# Substitutions in a minibinder against an HTH asnC-type domain-containing protein

An arginine projected from a helix of the target, beside a run of hydrophobic side chains and the open edge of a strand. This was the site on an HTH asnC-type domain-containing protein addressed by a 65-residue minibinder. All structures and outcomes described here were predicted by a model, and none was measured in an experiment.

Target sequence: MDQIDLKLIELLRRDARVSISEISSRLNISRATVRARMKKLEKKGVIRGYSIILHNDKTDNFIRGIMMIEVDRHNADRVADILSAFPEVDFIHTTNGRFDLIIELKTQNLAEFDTILRNIRLVSGIKASETHLLLATRRAVLKSR

Starting binder: SPSLILRWRLPDPENGIPSATLSLRDADGRETVLASARWRKGESDAPYREVVRLFPALAEVLRRQ

Folding the sequences together gives this model.
Amino acid sequence: MDQIDLKLIELLRRDARVSISEISSRLNISRATVRARMKKLEKKGVIRGYSIILHNDKTDNFIRGIMMIEVDRHNADRVADILSAFPEVDFIHTTNGRFDLIIELKTQNLAEFDTILRNIRLVSGIKASETHLLLATRRAVLKSR
Amino acid sequence: SPSLILRWRLPDPENGIPSATLSLRDADGRETVLASARWRKGESDAPYREVVRLFPALAEVLRRQ
């Protein structure tokens, strides 16, 4: 993957509906080259797909939470590996400061949320946690900058 | 917006008493403890389970607002 591919991906990150002509103009390459590179990125799975972002995304009935985790000694990698096996754990982030890990939880209902909280408590090496239930989510990303 | 926060801490190997708190944080960042529990290492964690059980119930009430 070369510099042209990286610039192409960045344009698509900003606006996936950008025209072939606009990409061609911005990157100073032919429209045929743009098409060929996009097709190659899609065929190779570098671009896995496209999605939409909805205003007021209340069609999402999932229960979401953020859990900040303090681990014992040097257990962060081991704990992260164990946590990654839970389907309710959507993302795991390593951080610095008071907490070592931040995880994003997603469950279909509050009963499953209660269950994953209990199961995470049983993971060896966790010293403390702080869980914030996300009551509502708003999207405020501007596409063009 | 208020937020509902569940914290728990396992004892350190030597001296800690396991604890859990459920609190409500208001829009100003002020936090009010709604329930808390401590239990001795090696004893029943029923007090912890009672605090954790409140989390989904209170979360449901807050989400309905």

The binder's first strand paired with the target's, making backbone hydrogen bonds from binder L4, L6, W8 and L10 to target L133, T131, S129 and K127, respectively. Its helix lay against target L110, F113, L117, R121, L133 and L135. Each design below was made from, and compared with, the best so far, called the parent. All substitutions were in the binder.

## 1. L6K and A59W

Binder L6 made a backbone hydrogen bond with target T131, while A59, in the helix, sat against target L110 and L133. The double substitution underperformed the starting design in silico, and no reliable complex was predicted. A charge near the hydrophobic face or a bulky ring in an alanine's space could each have been responsible.

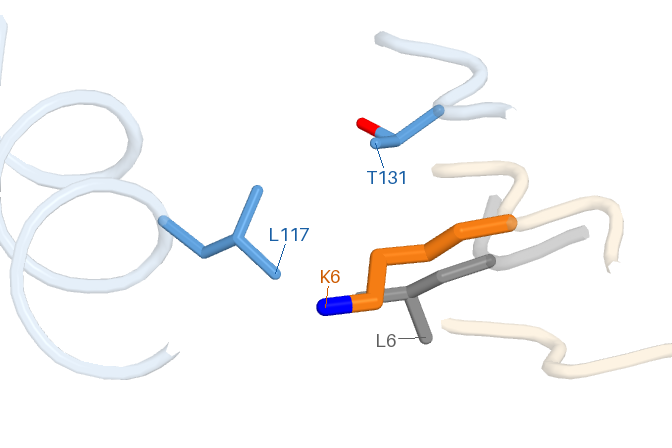
L6K laid onto the parent's pose near target L117 and T131, with the old side chain gray, the new one orange and target residues blue. Only one of the repeated predictions is pictured each time, with dashes for its possible hydrogen bonds; the text follows the consensus of the predictions, so the two can differ.

## 2. L62K

Near the end of the binder's helix, L62 rested against target L135. Lysine underperformed leucine in silico, leaving the binder's placement uncertain. The position probably needed a nonpolar side chain to cover the target's leucine.

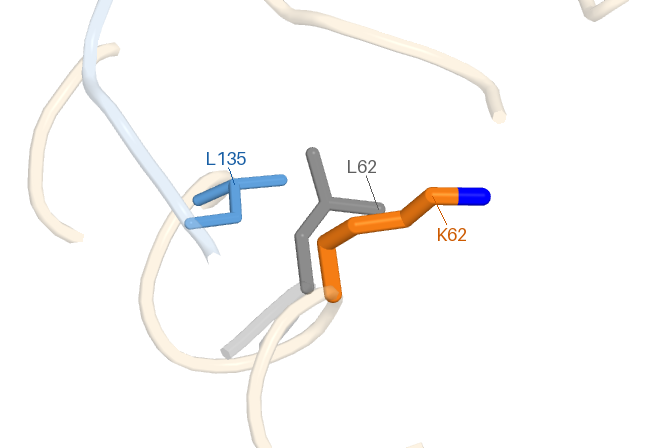
L62K beside target L135.

## 3. F55I

The ring of binder F55 lay among target F113, L117 and L133. With isoleucine there, the design performed about as well as the parent in silico and was not kept. I55 only grazed target L117, and binder A59 and R63 lost their contacts with target L133 and I63. New contacts from binder W8 to target K127 and binder V52 to target D114 may have compensated.

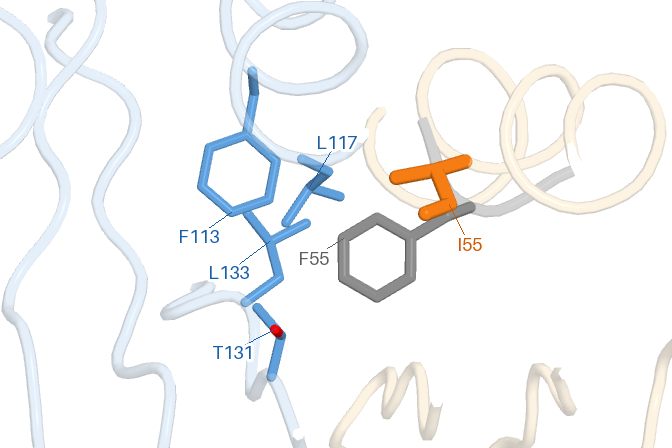
F55I with target F113, L117, T131 and L133.

## 4. E60S

Binder E60, in the helix, made only glancing contact with target L110. The serine design matched the parent in silico and was set aside. S60 brushed the same leucine, suggesting that neither glutamate's length nor its charge mattered much.

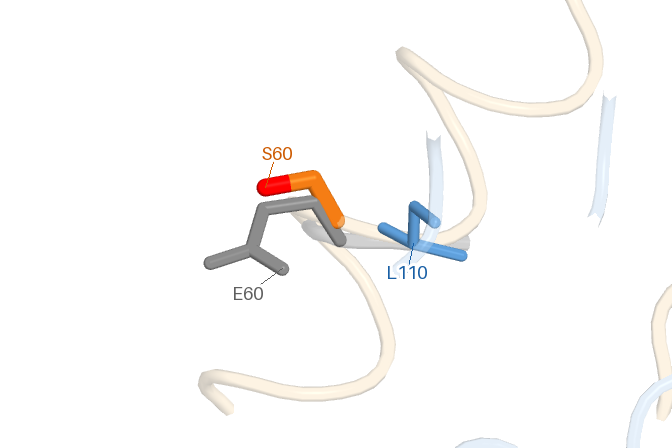
E60S near target L110.

## 5. I5T and Y48N

Binder I5 leaned from the paired strand onto target E130 and H132, and Y48 lay against target R121. Together the substitutions underperformed in silico, yielding no dependable binding mode. Both replaced a largely nonpolar side chain with a smaller, more polar one, so lost packing was a plausible cause at either site.

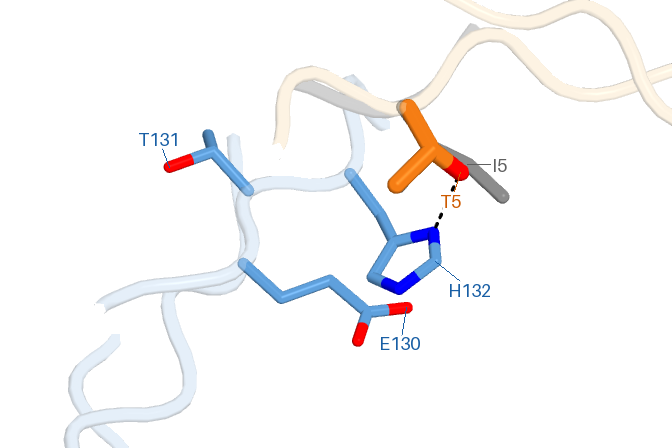
I5T with target E130, T131 and H132.

## 6. F55Y

This substitution added a hydroxyl to binder F55, the ring contacting target F113, L117 and L133. The design underperformed in silico, and the model could not place it with confidence. Since isoleucine had been tolerated, the likely difficulty was fitting a polar tip into a hydrophobic patch.

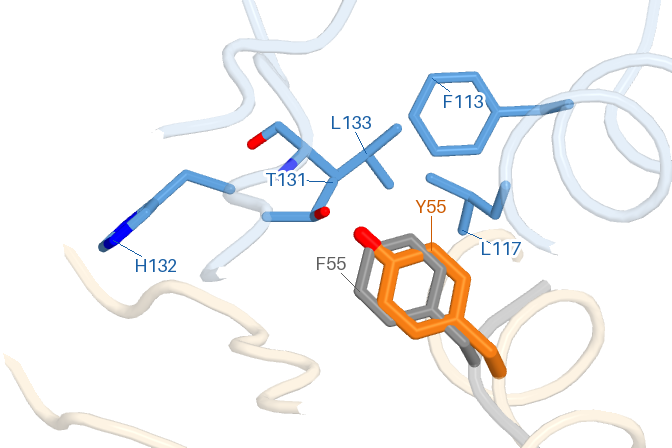
F55Y among target F113, L117, T131, H132 and L133.

## 7. P56L

Binder P56 sat within the helix, touching target L110. The leucine design outperformed the starting design in silico and became the parent. L56 kept that contact and also reached target D114. Binder F55 traded target F113 for T131, while the backbone bond from binder L4 to target L133 and the salt bridge from binder R9 to target E70 disappeared. Leucine's longer reach, and the backbone amide hydrogen it restored to the helix, may have outweighed those losses.

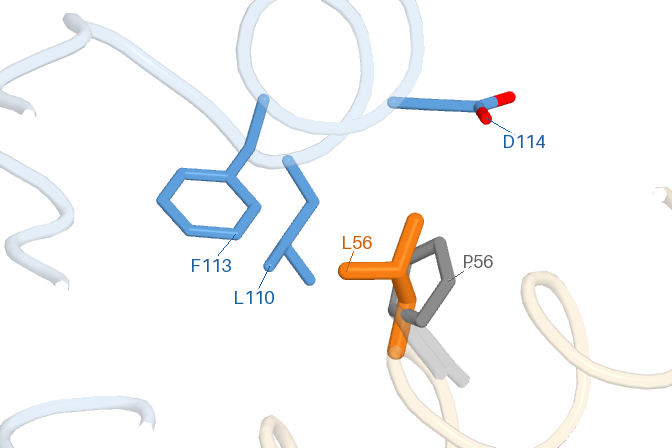
P56L with target L110, F113 and D114.

## 8. P18E and L54R

Neither binder P18, in the second strand, nor L54, in the helix, had a persistent contact with the target. In silico, this design outperformed the parent by a large margin, and both substitutions were carried forward. E18 formed a salt bridge with target R121, whereas R54 made no lasting contact. The new charge pair was the most visible explanation, but neither substitution was tested alone, and R54 could have contributed through the binder's own fold.

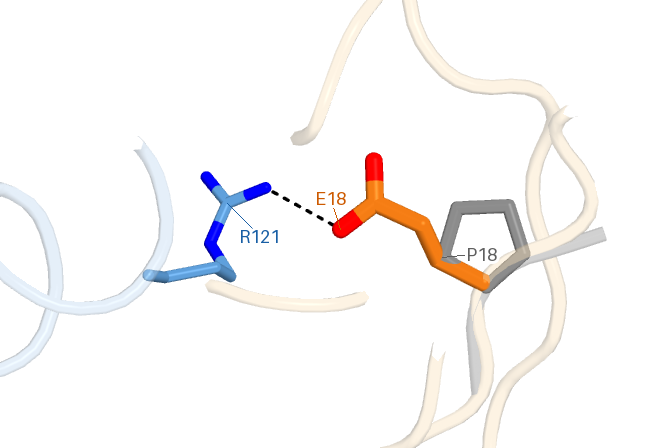
P18E beside target R121.

## 9. R9E

Binder R9, on the paired strand, lay close to the like charge of target R98. Reversing its charge left performance in silico essentially unchanged, so arginine stayed. E9 touched target A128 but formed no salt bridge. The apparent repulsion had probably cost little.

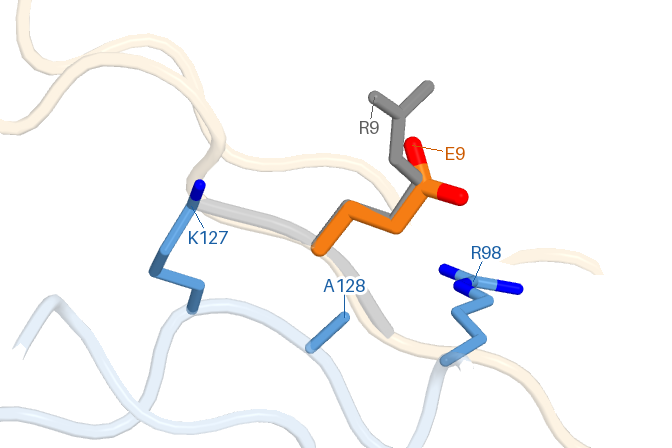
R9E with target R98, K127 and A128.

## 10. Y48F

In this parent, binder Y48 lay against target R118 and R121. Phenylalanine came out level with tyrosine in silico and was not adopted. F48 retained both arginines and added target L117, while binder V52 met target D114. The hydroxyl appeared dispensable, as expected if the ring did the packing.

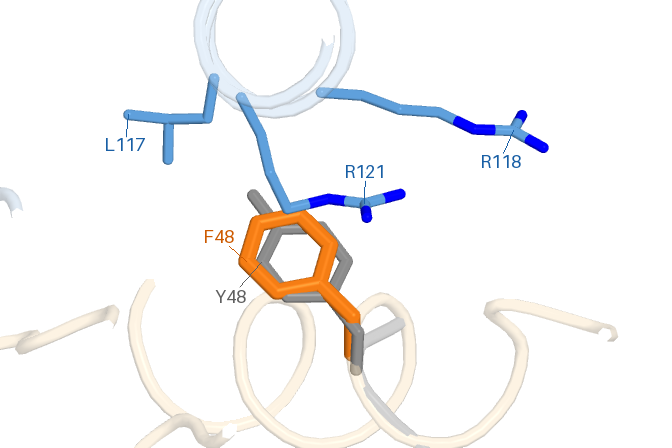
Y48F with target L117, R118 and R121.

## 11. L22A

Binder L22, in the second strand, had no regular contact with the target. The alanine design outperformed the parent in silico and replaced it. A22 was no more involved with the target, but its neighbours shifted: binder L4 regained its backbone bond with target L133, binder L6 met target L117, and binder F55 lost target L117 and T131. The effect was presumably indirect, with a smaller side chain letting the binder's strand and helix settle differently.

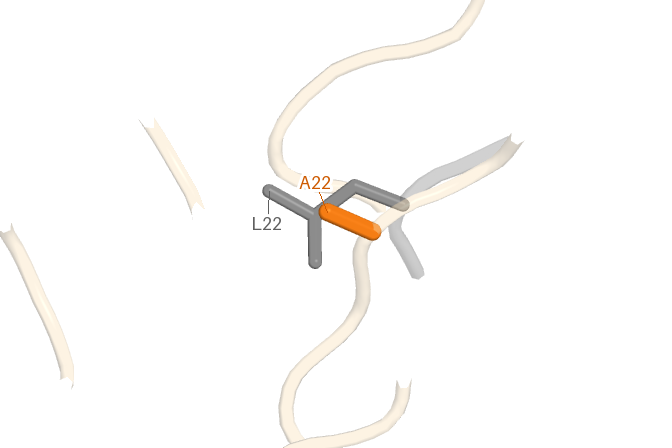
L22A, with no target residue close enough to be drawn.

## 12. P11A

Binder P11, in the loop after the paired strand, just brushed target K127. Alanine made no appreciable difference in silico, and proline was retained. A11 lacked even that faint contact, which had probably contributed little.

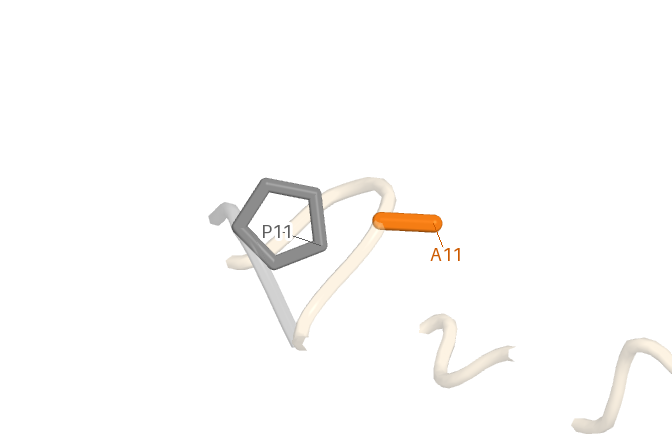
P11A, with the old binder laid onto the new pose and no target residue close enough to be drawn.

## 13. S3T and E50D

Binder S3 skimmed target H132, and E50, in the helix, had no sustained target contact. The pair performed on a par with the parent in silico and was dropped. T3 rested against target H132, D50 remained uninvolved, and binder L4 gained packing with target L133. These gains may have been offset, because binder F55 lost target L133 and binder D45 lost a salt bridge with target R118.

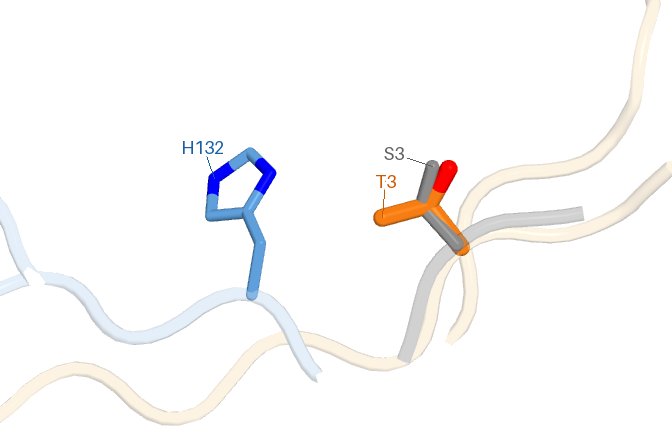
S3T beside target H132.

## 14. I5N and R25L

Binder I5 contacted target E130 and H132, while R25, in the second strand, lightly touched H132. This combination underperformed in silico and was discarded. N5 retained only target H132, and L25 had no stable contact. The salt bridges from binder R7 to target E130 and binder D45 to target R118 also went. As in design 5, a more polar residue at position 5 accompanied a decline, hinting that isoleucine's packing mattered, though a second substitution clouded both results.

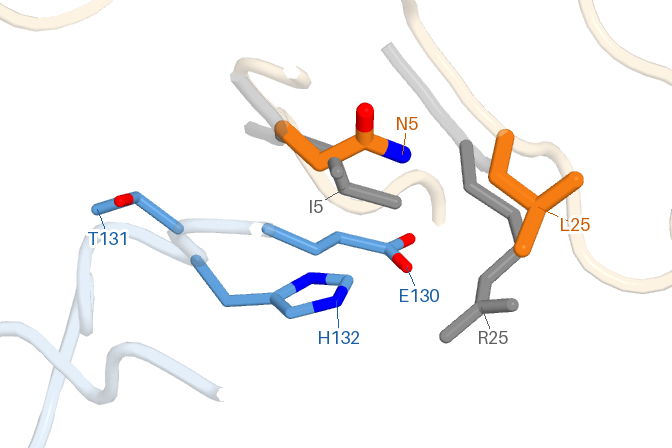
I5N and R25L with target E130, T131 and H132.

## 15. N15R

Binder N15 occupied a loop and made no consistent contact with the target. In silico, the arginine design kept pace with the parent, which remained in place. R15 found no partner either, so its charge was probably too remote to matter.

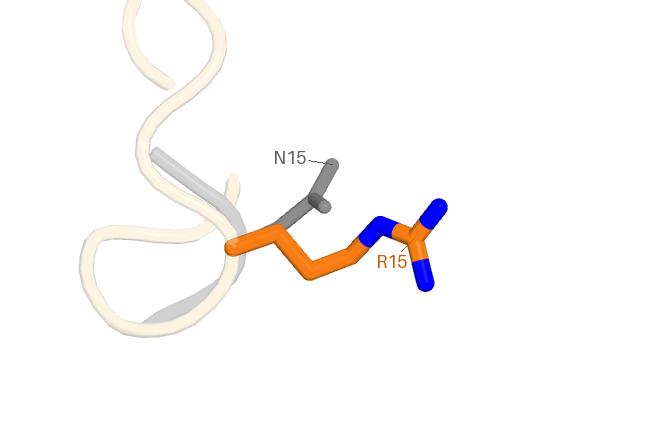
N15R, with no target residue near enough to be shown.

## 16. Y48F and R49K

Binder Y48 now touched target R121, and R49 lay against target R118 despite their like charges. The design neither outperformed nor underperformed the parent in silico and was not kept. F48 contacted both target arginines, and K49 reproduced the contact and charge pairing of R49. Binder D45 gained packing with target R121 but lost its salt bridge to R118. These conservative substitutions seemed to preserve the chemistry that counted.

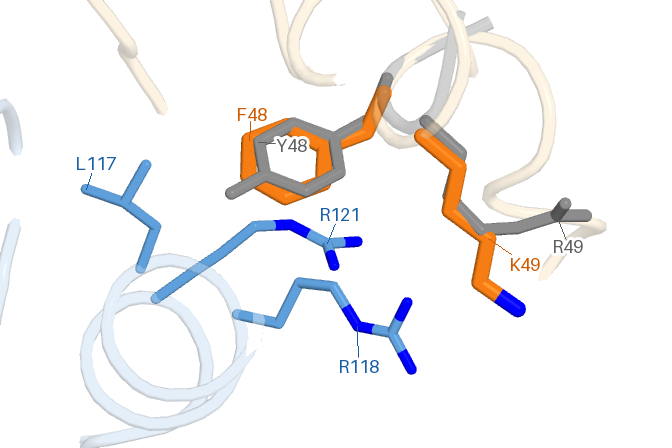
Y48F and R49K with target L117, R118 and R121.

## 17. W8R

Binder W8 fitted against target R121, I126 and A128, with its backbone hydrogen-bonded to target S129. Arginine underperformed tryptophan in silico and was not retained. R8 kept the strand bond and hydrogen-bonded to the backbone of target R121, but it left I126 and A128 and brought a positive charge beside R121. Elsewhere, binder L4, R9 and L10 gained contacts, while D45 and F55 lost some. Losing the broad ring and adding repulsion probably outweighed the gains.

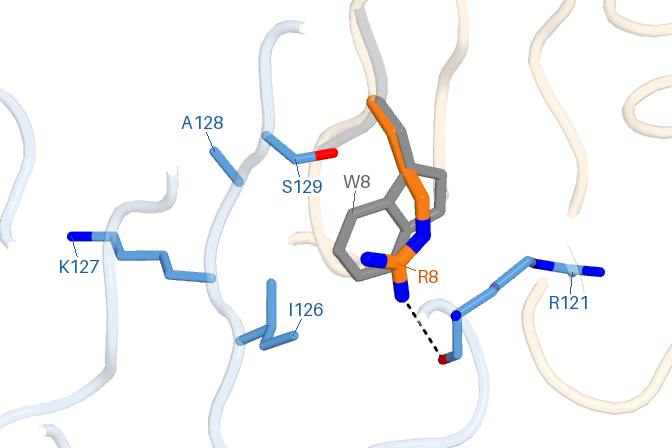
W8R with target R121, I126, K127, A128 and S129.

## 18. R49H

Binder R49 pressed against the similarly charged target R118. The histidine design ran about even with the parent in silico, and arginine remained. H49 kept the contact without the charge conflict, but binder D45 lost its salt bridge to target R118 and binder F55 lost target L133. Any relief from repulsion was apparently small or cancelled out.

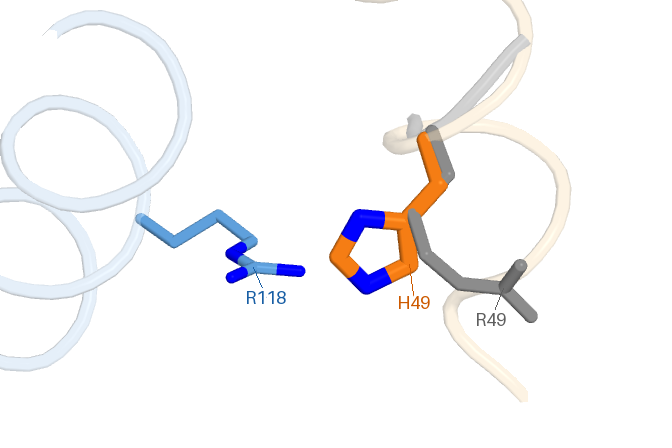
R49H beside target R118.

## 19. R7K

Binder R7 lay along target E130 and formed a salt bridge with it. Performance in silico held steady with lysine, and the parent was kept. K7 preserved the packing but not the salt bridge, suggesting that this particular bond was not essential.

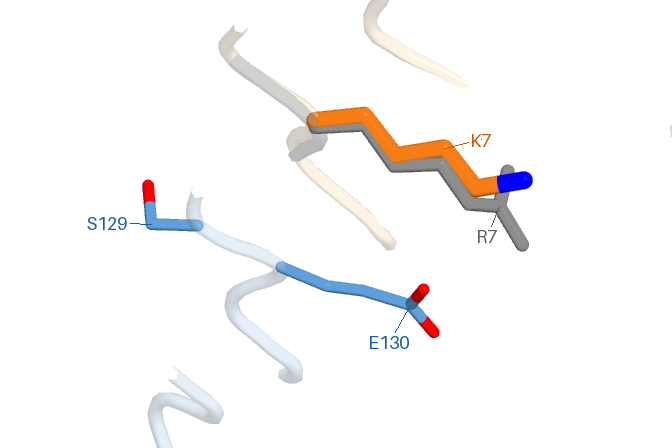
R7K with target S129 and E130.

## The final design

The best design overall was design 11, carrying P18E, L22A, L54R and P56L. It outperformed the starting design in silico by a wide margin, and its interface was predicted with confidence.

Final binder: SPSLILRWRLPDPENGIESATASLRDADGRETVLASARWRKGESDAPYREVVRRFLALAEVLRRQ

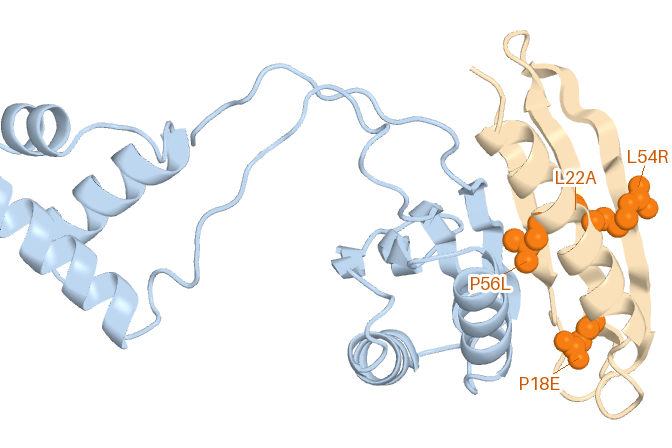
The whole final complex, with the target pale blue, the binder pale orange and the side chains that differ from the start as orange spheres.

## What the predictions favored against this target

The modelled interface rested on strand pairing, with binder L4, L6, W8 and L10 hydrogen-bonded to the backbone of target L133, T131, S129 and K127. Along that strand, the predictions favored tryptophan over arginine at binder position 8, covering target R121, I126 and A128. Less certainly, they favored isoleucine at binder position 5, against target E130 and H132.

Around target R121, the preferred arrangement combined rings with acids: binder W8, tyrosine or phenylalanine at binder position 48, and salt bridges from binder D45 and E18. The largest gain came when E18 arrived, although R54 arrived with it.

Along the binder's helix, the predictions favored nonpolar side chains: phenylalanine or isoleucine at 55 by the target's hydrophobic patch, leucine over proline at 56 by target D114, and leucine at 62 against target L135. Away from the interface, alanine was preferred to leucine at binder position 22.

The substitutions to avoid were tyrosine at binder position 55, lysine at 62 and arginine at 8, along with the pairs L6K with A59W, I5T with Y48N, and I5N with R25L. Removing like-charge contacts at binder positions 9 and 49 brought no clear predicted benefit.